# Reading the interface of a minibinder for a DinB-like protein

An arginine on a loop near the target's N terminus sits where a strand, a loop and the long helix of the starting binder converge. The target is a DinB-like domain-containing protein from a Nitrospinota bacterium, and the binder has 75 residues. All structures and outcomes here are model predictions, untested by experiment.

Target sequence: MDAIQAAGGRHVPPEICPDRESLTAHMGMMHKFCIEILDRESPESLRELKCLRLVDVEAWREDSPERPIDLWRMLADLHPYGVHEDPEAPGHFPMELIAVIRQIYWETLAHHRTIQRLKGLLGLPVRSDLPREGYLTVSKFYD

Starting binder: KILYVETDDDFGDDPEALFAVLADLSAEEMRRIIEENGDLSAEELVENFYKFVLSSIFSGLGYLVEVLKGLRKRR

Here is the predicted structure of the unmutated complex.
Amino acid sequence: MDAIQAAGGRHVPPEICPDRESLTAHMGMMHKFCIEILDRESPESLRELKCLRLVDVEAWREDSPERPIDLWRMLADLHPYGVHEDPEAPGHFPMELIAVIRQIYWETLAHHRTIQRLKGLLGLPVRSDLPREGYLTVSKFYD
Amino acid sequence: KILYVETDDDFGDDPEALFAVLADLSAEEMRRIIEENGDLSAEELVENFYKFVLSSIFSGLGYLVEVLKGLRKRR
């Protein structure tokens, strides 16, 4: 776990993770690091701890009809709790730590669904038992 | 209270753009990708897609790691 403590950033480190097997192993260590820290917290603490997401309300993605702010406003409404846009600071989204974890899980589900959609179009076996949660409850992520 | 402040600069490229490119594909966009990569086998195309998916998942997990480094410091 010292290696994870020293490592930084959100981009795959190519020197450490040159192939799929090494990448998967490294992500497994990242997951274990997270579990070790989270096991020391109570459920109440996890709901009181917050992360602040700052979204530029004017930003636009060249190849998308939706702005980042549109995505984040949809996300805030989709979470049952733990995410709200600050009414006095547009683009500021305080998130409970539990909501951060929930969002990572939801993003993983959405990616898995995308892989299944690709497999279906290619005639490969499709896994049909994905939980219908988060993004998978929004129609645009089906078709 | 606030453990971490995330901005677009923390991630270099826009993390929502990577997610949107991969997870928000319409059926027509996906068919176009398949047609444009007709020289790949089905399995090769899925594997190539999976590499991008893993990069996006890594980004989310990396964010949580950074947040929890901050929590560890506070304890």

The binder's strand pairs with the target's strand at Lys50–Leu54. Two helices follow, then the long third helix, which lies across a largely hydrophobic surface. Every edit is to the binder, and each design is compared with the incumbent, the best so far. Because edits come in groups, explanations are inferences.

## The long helix and its neighbors

What does Glu43Asn/Val46Ile/Phe58Val/Tyr63Gln, all in the long helix, do?

Prediction: The calculation strongly disfavors it, and no reliable complex emerges. In the incumbent, Phe58 fills a pocket lined by the target's Val12, Leu23, His26, Met27 and Met30, while Tyr63 rests on target Arg10 and Val100. Losing both rings plausibly removes much of the packing.

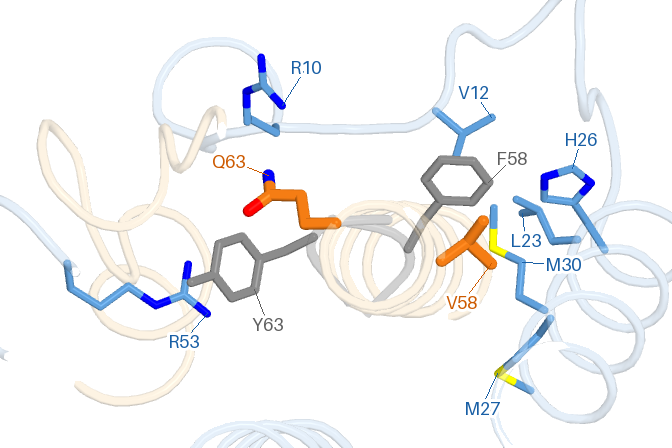
Phe58Val and Tyr63Gln near target Arg10, Leu23 and Met27, with old side chains gray, new ones orange and target residues blue. Each close-up shows one of several predicted models, with close polar atoms joined by dashes; only those that persist from model to model count as bonds in the text.

How does Tyr4Phe/Ala27Tyr/Arg31Tyr/Ser59Glu fare?

Prediction: A weaker binder is expected. The pose shifts, and the new tyrosines in the second helix meet target Met27, Met30 and His31. Glu59 gains a salt bridge to target Arg53 but lacks serine's hydrogen bonds to target Arg10, and strand position 4 loses its backbone pairing. New contacts apparently do not repay the displacement.

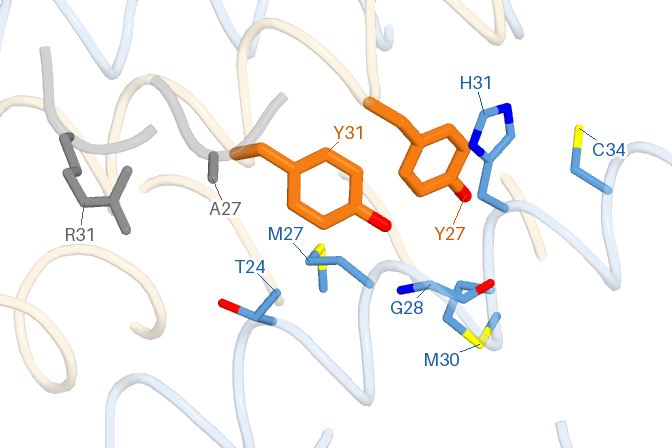
Ala27Tyr and Arg31Tyr near target Met27, Met30 and His31, with the old binder laid onto the new pose.

What about Ser26His/Met30Phe, around the start of the second helix?

Prediction: The effect is negative. His26 reaches target Thr114, but Phe30 trades methionine's contacts with target Arg117 and Leu121 for Leu118 and Leu122. The binder's Leu25 loses its backbone hydrogen bond to target Arg117, suggesting that the added bulk disturbs the local fit.

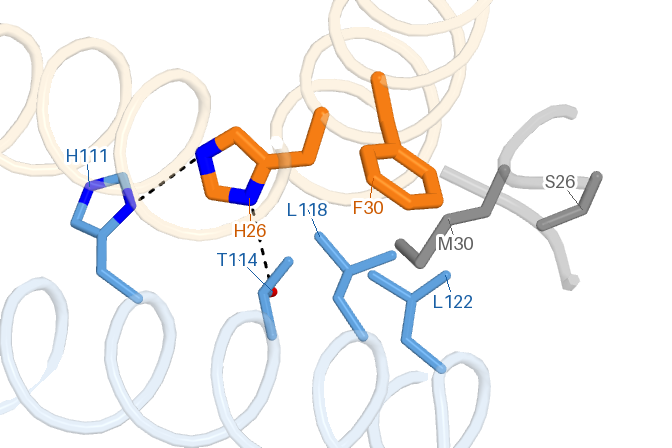
Ser26His and Met30Phe near target Thr114, Leu118 and Leu122, with the old binder laid onto the new pose.

Where does Tyr4Ala/Ala17Glu/Phe19Lys/Phe58Tyr lead?

Prediction: A much weaker binder is expected, with no dependable pose. The first helix loses the Phe19 ring that lay against target Ala110, His111 and Tyr135. Tyr58 would also bring a hydroxyl into a mostly nonpolar pocket. Either could be costly.

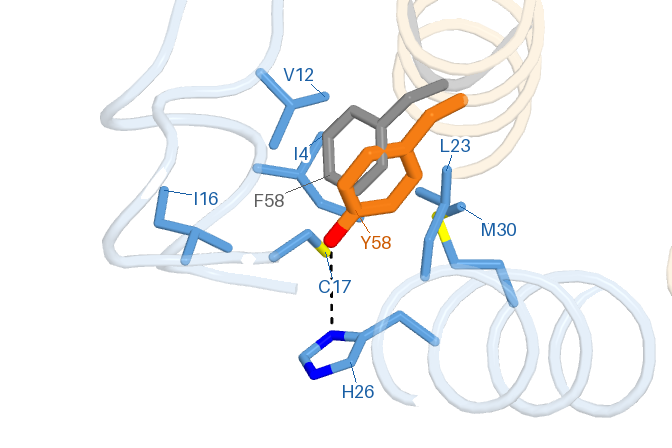
Phe58Tyr near target Val12, Leu23, His26 and Met30.

## The target's last long helix and the rim

What follows from Val21Lys/Ala42Met/Val46Met/Arg75Phe?

Prediction: This design is disfavored. Lys21 finds target Asp63, and the methionines in the long helix pack against target Leu122 and Leu124, which Ala42 already touched. Terminal Phe75 gives up arginine's salt bridge to target Glu41 and hydrogen bond to Ser45. Longer side chains seem to add too little to compensate.

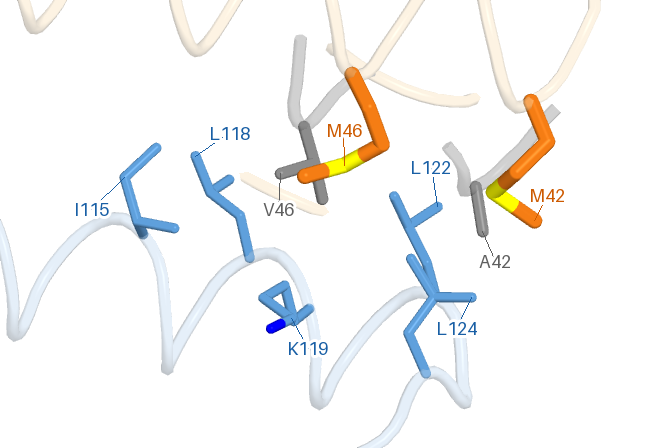
Ala42Met and Val46Met near target Lys119, Leu122 and Leu124.

How does Asp24Asn/Met30Leu, in the first two helices, compare?

Prediction: The calculation favors it, and it becomes the incumbent. Leu30 keeps methionine's contacts with target Arg117 and Leu121 and adds Leu118, apparently fitting better than phenylalanine did. Asn24 gives up a salt bridge to target Lys140 but removes a like charge near target Glu66. Either edit may be responsible.

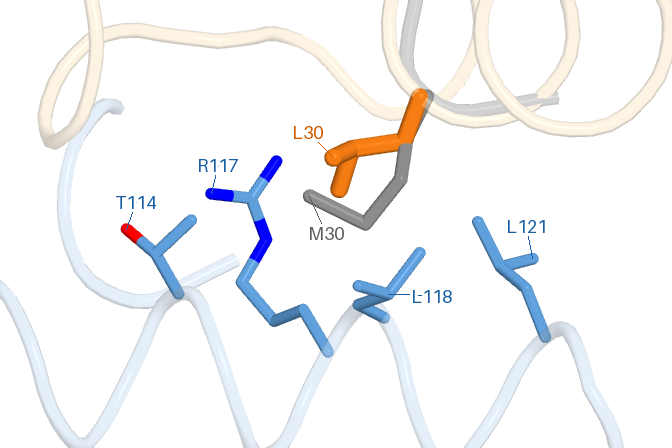
Met30Leu beside target Arg117, Leu118 and Leu121.

What happens with Phe19Tyr/Arg75Leu?

Prediction: Binding is expected to weaken. Tyr19 retains target Glu107 and His111 but loses Ala110 and Tyr135, so even a hydroxyl may upset the ring's seating. Leu75 cannot form the salt bridge to target Glu41.

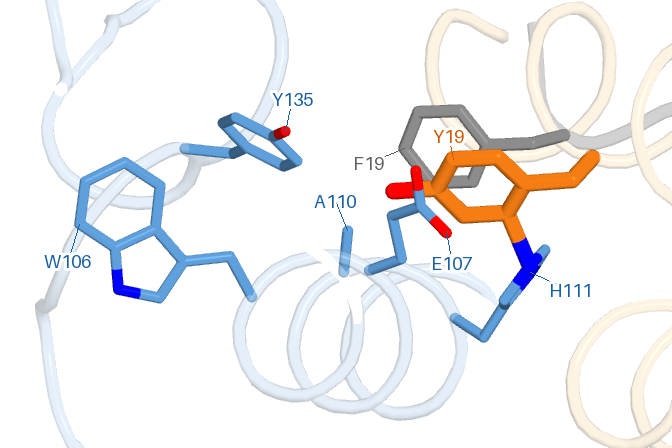
Phe19Tyr near target Glu107, Ala110, His111 and Tyr135.

And Val65Thr/Leu68Ile, late in the long helix?

Prediction: The effect is negative. Ile68 keeps leucine's contacts with target Cys34, Ile37 and Leu38. Thr65 holds target Phe33 but loses Ile4 and Met30, perhaps because a hydroxyl suits this greasy patch less than a methyl does.

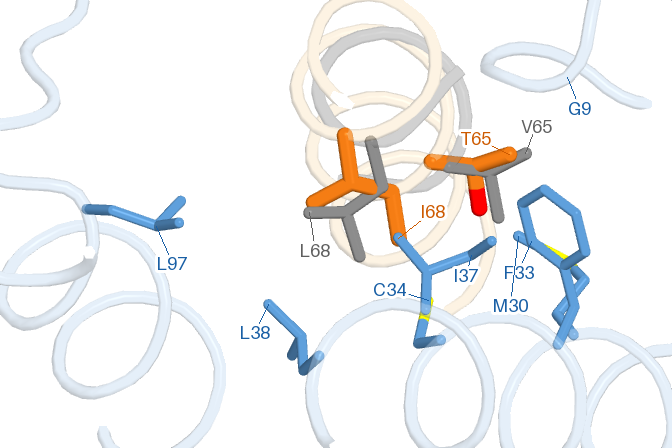
Val65Thr and Leu68Ile near target Met30, Phe33, Cys34 and Ile37.

What comes of Lys1Pro/Thr7Glu/Phe11Glu/Ala27Asn?

Prediction: A stronger binder is expected, and these edits join the incumbent. Pro1 makes a backbone hydrogen bond with target Lys50, and Glu7 packs against target Leu54, at opposite ends of the strand pairing. Asn27 hydrogen-bonds to target Arg117 and the Asp143 backbone, which alanine's side chain could not do. Position 11 has no steady contact before or after, though nearby Asp14 gains a salt bridge to target Arg61. The credit is not separable.

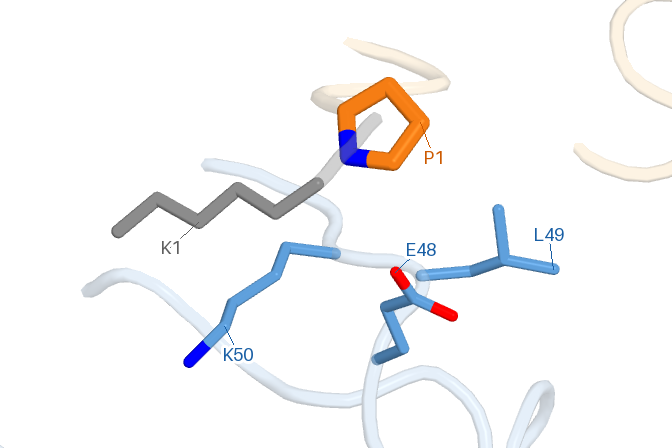
Lys1Pro beside target Glu48, Leu49 and Lys50.

## Polar contacts and helix packing

How is Glu16Leu/Phe19Lys, in the first helix, judged?

Prediction: It is disfavored by the calculation. Leu16 loses glutamate's salt bridge to target Arg53 and its contacts with Leu71 and Trp72. Lys19 pairs with target Glu107 but leaves Ala110 and Tyr135, so a charge pair appears a poor substitute for the ring.

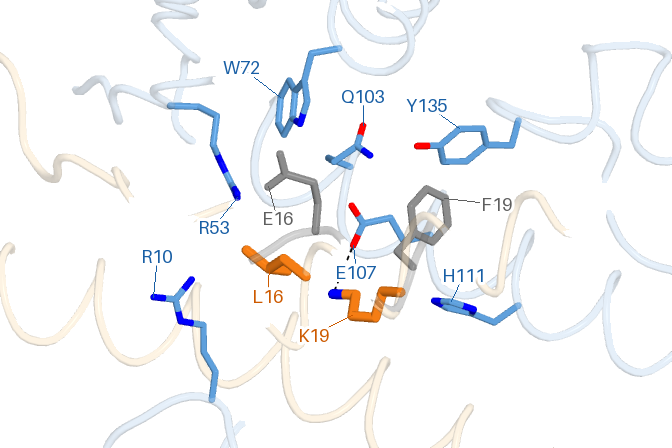
Glu16Leu and Phe19Lys near target Arg53, Trp72, Glu107 and His111.

What does Asn27Asp/Arg72Leu bring?

Prediction: Weaker binding is expected. Asp27 forms a salt bridge with target Arg117 but loses the bond to the Asp143 backbone, possibly because it lacks asparagine's donor group. Leu72, late in the long helix, still touches target Ile37 but cannot hydrogen-bond to Gln5.

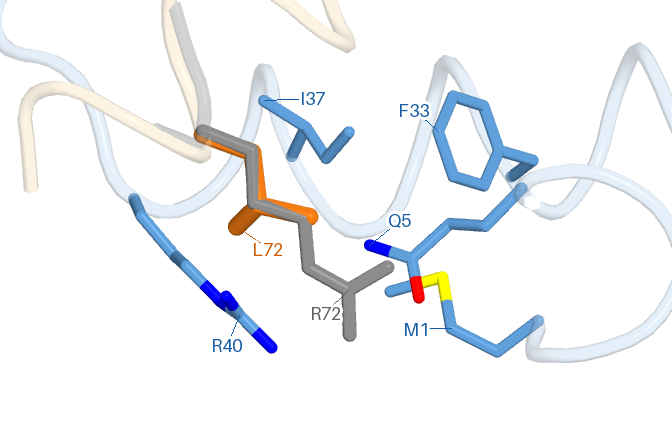
Arg72Leu near target Gln5 and Ile37.

What is the effect of Gly62Leu/Val65Thr in the long helix?

Prediction: It is negative. Leu62 reaches target Ile4, Gly9, Arg10 and Met30, where glycine made little contact. However, Thr65 again loses target Ile4, and the binder's Phe58 loses target Arg10. Filling the space may crowd useful neighbors.

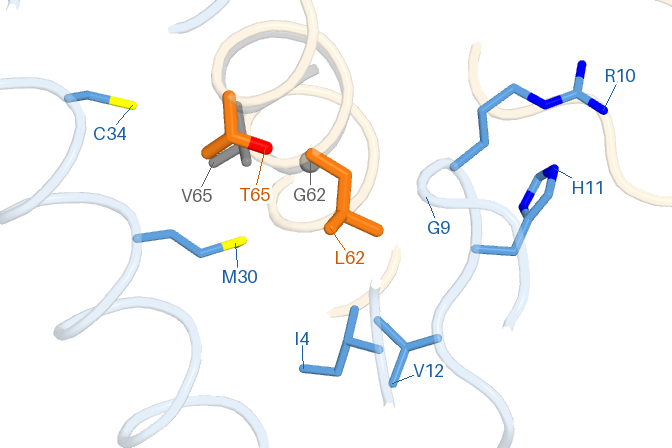
Gly62Leu and Val65Thr near target Ile4, Arg10 and Met30.

How does Val5Leu/Leu22Gln/Arg31Met/Leu68Ala turn out?

Prediction: The calculation disfavors it. Met31 keeps target Leu121, but Leu5 loses valine's packing on target Leu52 and Leu54, and Gln22 leaves target His111. Ala68 no longer reaches target Leu38 or Leu97, probably leaving that hollow underfilled.

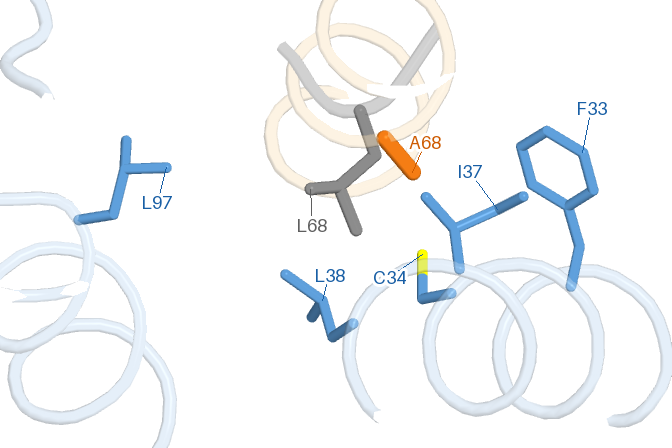
Leu68Ala near target Cys34, Ile37, Leu38 and Leu97.

What about Leu25Lys/Glu47Leu/Gly60Asp/Val67Phe?

Prediction: The effect is strongly negative. Lys25 preserves the backbone bond to target Arg117, while Phe67 trades target Cys51 for Leu49, Lys50 and Leu97. Leu47 loses the salt bridge to target Arg20. Asp60 puts a charge against target Ile104 and near Glu107, likely combining poor solvation with repulsion.

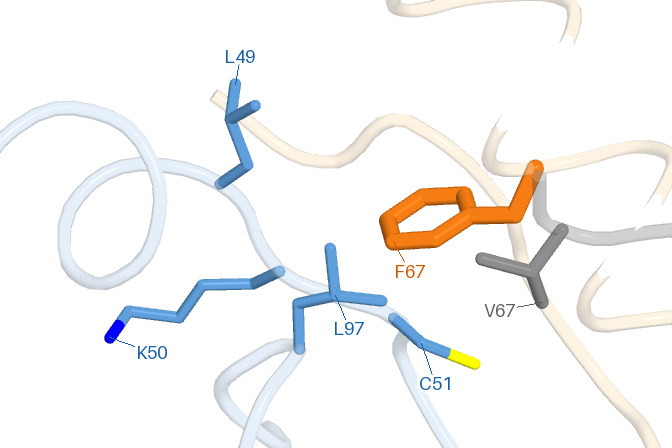
Val67Phe near target Leu49, Lys50, Cys51 and Leu97.

Where does Ala20Lys/Ser26Gly/Leu45Gly/Ile57Met stand?

Prediction: It is expected to be a far weaker binder. Lys20 pairs with target Glu66 but approaches the like-charged Lys140. Gly45 loses target Leu122, and Met57 exchanges target Met27 for His111. The new glycines may also loosen the binder's fold, particularly within the long helix.

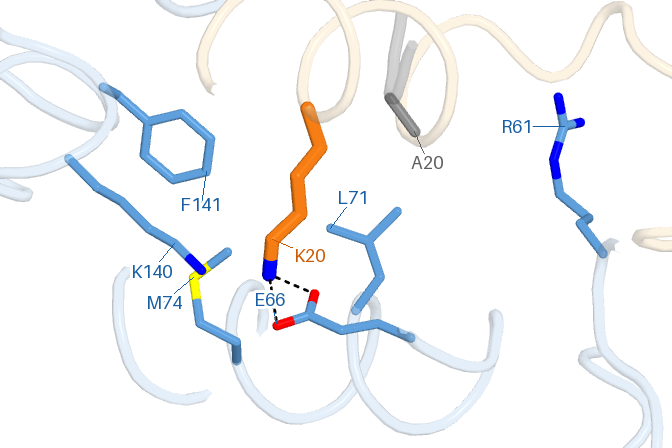
Ala20Lys near target Glu66, Lys140 and Phe141.

## Aromatic sites and the strand edge

What results from Phe19Ala/Phe58Gly?

Prediction: This pair is disfavored. Ala19 only grazes target His111, and Gly58 leaves its pocket nearly empty. That fits a packing role for the rings, though the contacts do not explain why the penalty is milder than in the earlier designs edited at position 58.

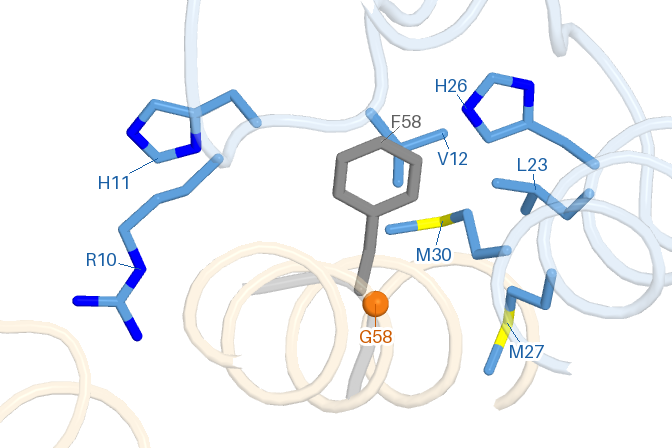
Phe58Gly near target Val12, Leu23, Met27 and Met30.

How does Glu16Phe/Ala17Leu/Glu47Arg/Tyr63Phe compare?

Prediction: The effect is about neutral, so the incumbent stays. Phe16 packs against target Leu71, Trp72, Met74, Leu75 and Tyr135, a patch that Leu16 missed. Leu17 reaches target Arg61 and Leu71, and Phe63 adds target Cys51. This packing may offset the salt bridges lost at binder positions 16 and 47.

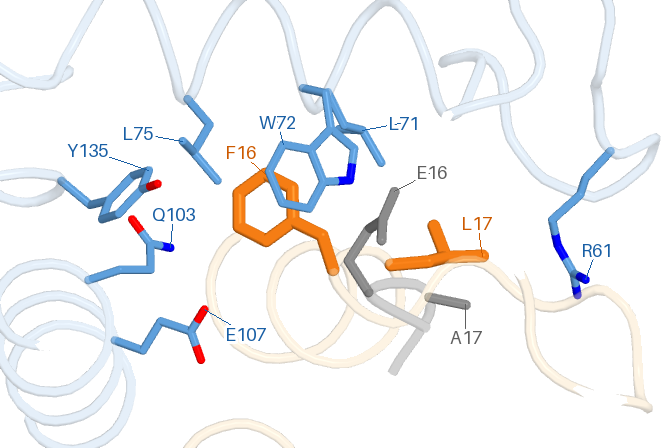
Glu16Phe and Ala17Leu near target Arg61, Leu71, Trp72 and Leu75.

What does Asp8Val/Leu71Gln do?

Prediction: The calculation strongly disfavors it. Val8 extends the backbone pairing at target Leu54 and touches Val55 and Trp72, but forfeits the salt bridge to Arg53. Gln71, near the end of the long helix, keeps target Leu49 while losing Ile37 and Glu41. Each edit reverses a polarity that seems to have suited its site.

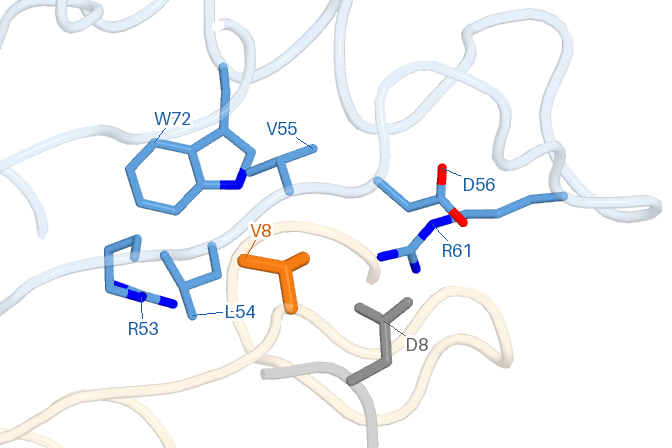
Asp8Val near target Arg53, Leu54, Val55 and Trp72.

And Ile2Ser/Phe19Lys/Ala23Leu/Leu64Phe?

Prediction: A weaker binder is expected. Phe64 adds target Leu38, Leu97 and Val100 to leucine's contacts, Leu23 leaves target Phe141, and Lys19 pairs with target Glu107 while nearing Arg53. The pose shifts, and binder positions 1 and 4 lose their backbone pairing. Extra bulk may come at the strand's expense.

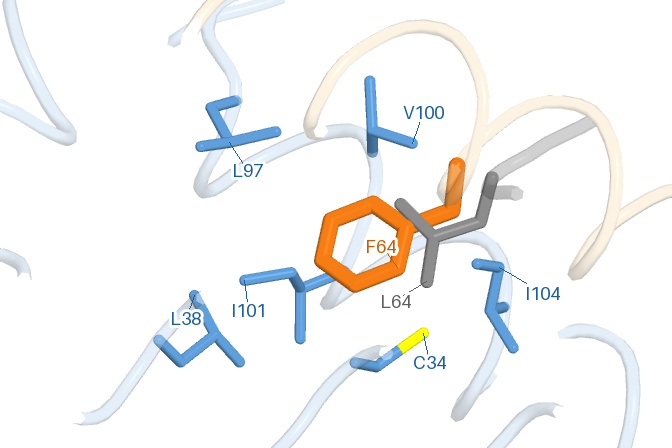
Leu64Phe among target Cys34, Leu38, Leu97 and Ile104.

## What this target asks of a binder

The best design carries Lys1Pro/Thr7Glu/Phe11Glu/Asp24Asn/Ala27Asn/Met30Leu. Its modelled interface is confident, and the calculation strongly favors it over the start.

Final binder: PILYVEEDDDEGDDPEALFAVLANLSNEELRRIIEENGDLSAEELVENFYKFVLSSIFSGLGYLVEVLKGLRKRR

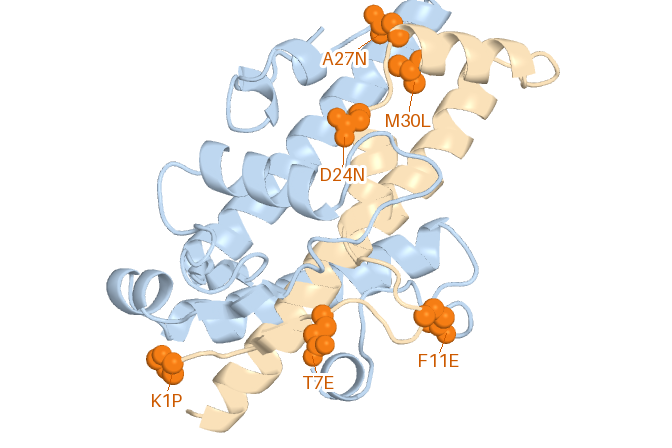
The final complex, with the target pale blue, the binder pale orange and side chains that differ from the start as orange spheres.

The predictions favor a binder strand paired with target Lys50–Leu54, and phenylalanines at binder positions 19 and 58, against target His111 and in the pocket by target Met27. Every design replacing either ring is disfavored, though always with other edits present.

Elsewhere they favor aliphatic side chains of moderate size: Leu30 and Leu45 against the target's Leu118–Leu122 patch, and Leu64, Val65, Leu68 and Leu71 along its Met30–Leu38 stretch. At the rim they favor matched polar partners: binder Asp8 with target Arg53, binder Asn27 with target Arg117 and Asp143, and binder Arg72 and Arg75 with target Gln5 and Glu41. Position 16 appears to accept either glutamate or, with accompanying edits, phenylalanine.

The calculations argue against polar groups on the long helix's hydrophobic face, an acid near target Glu107, new glycine within that helix, and bulk that gains contacts while displacing the strand.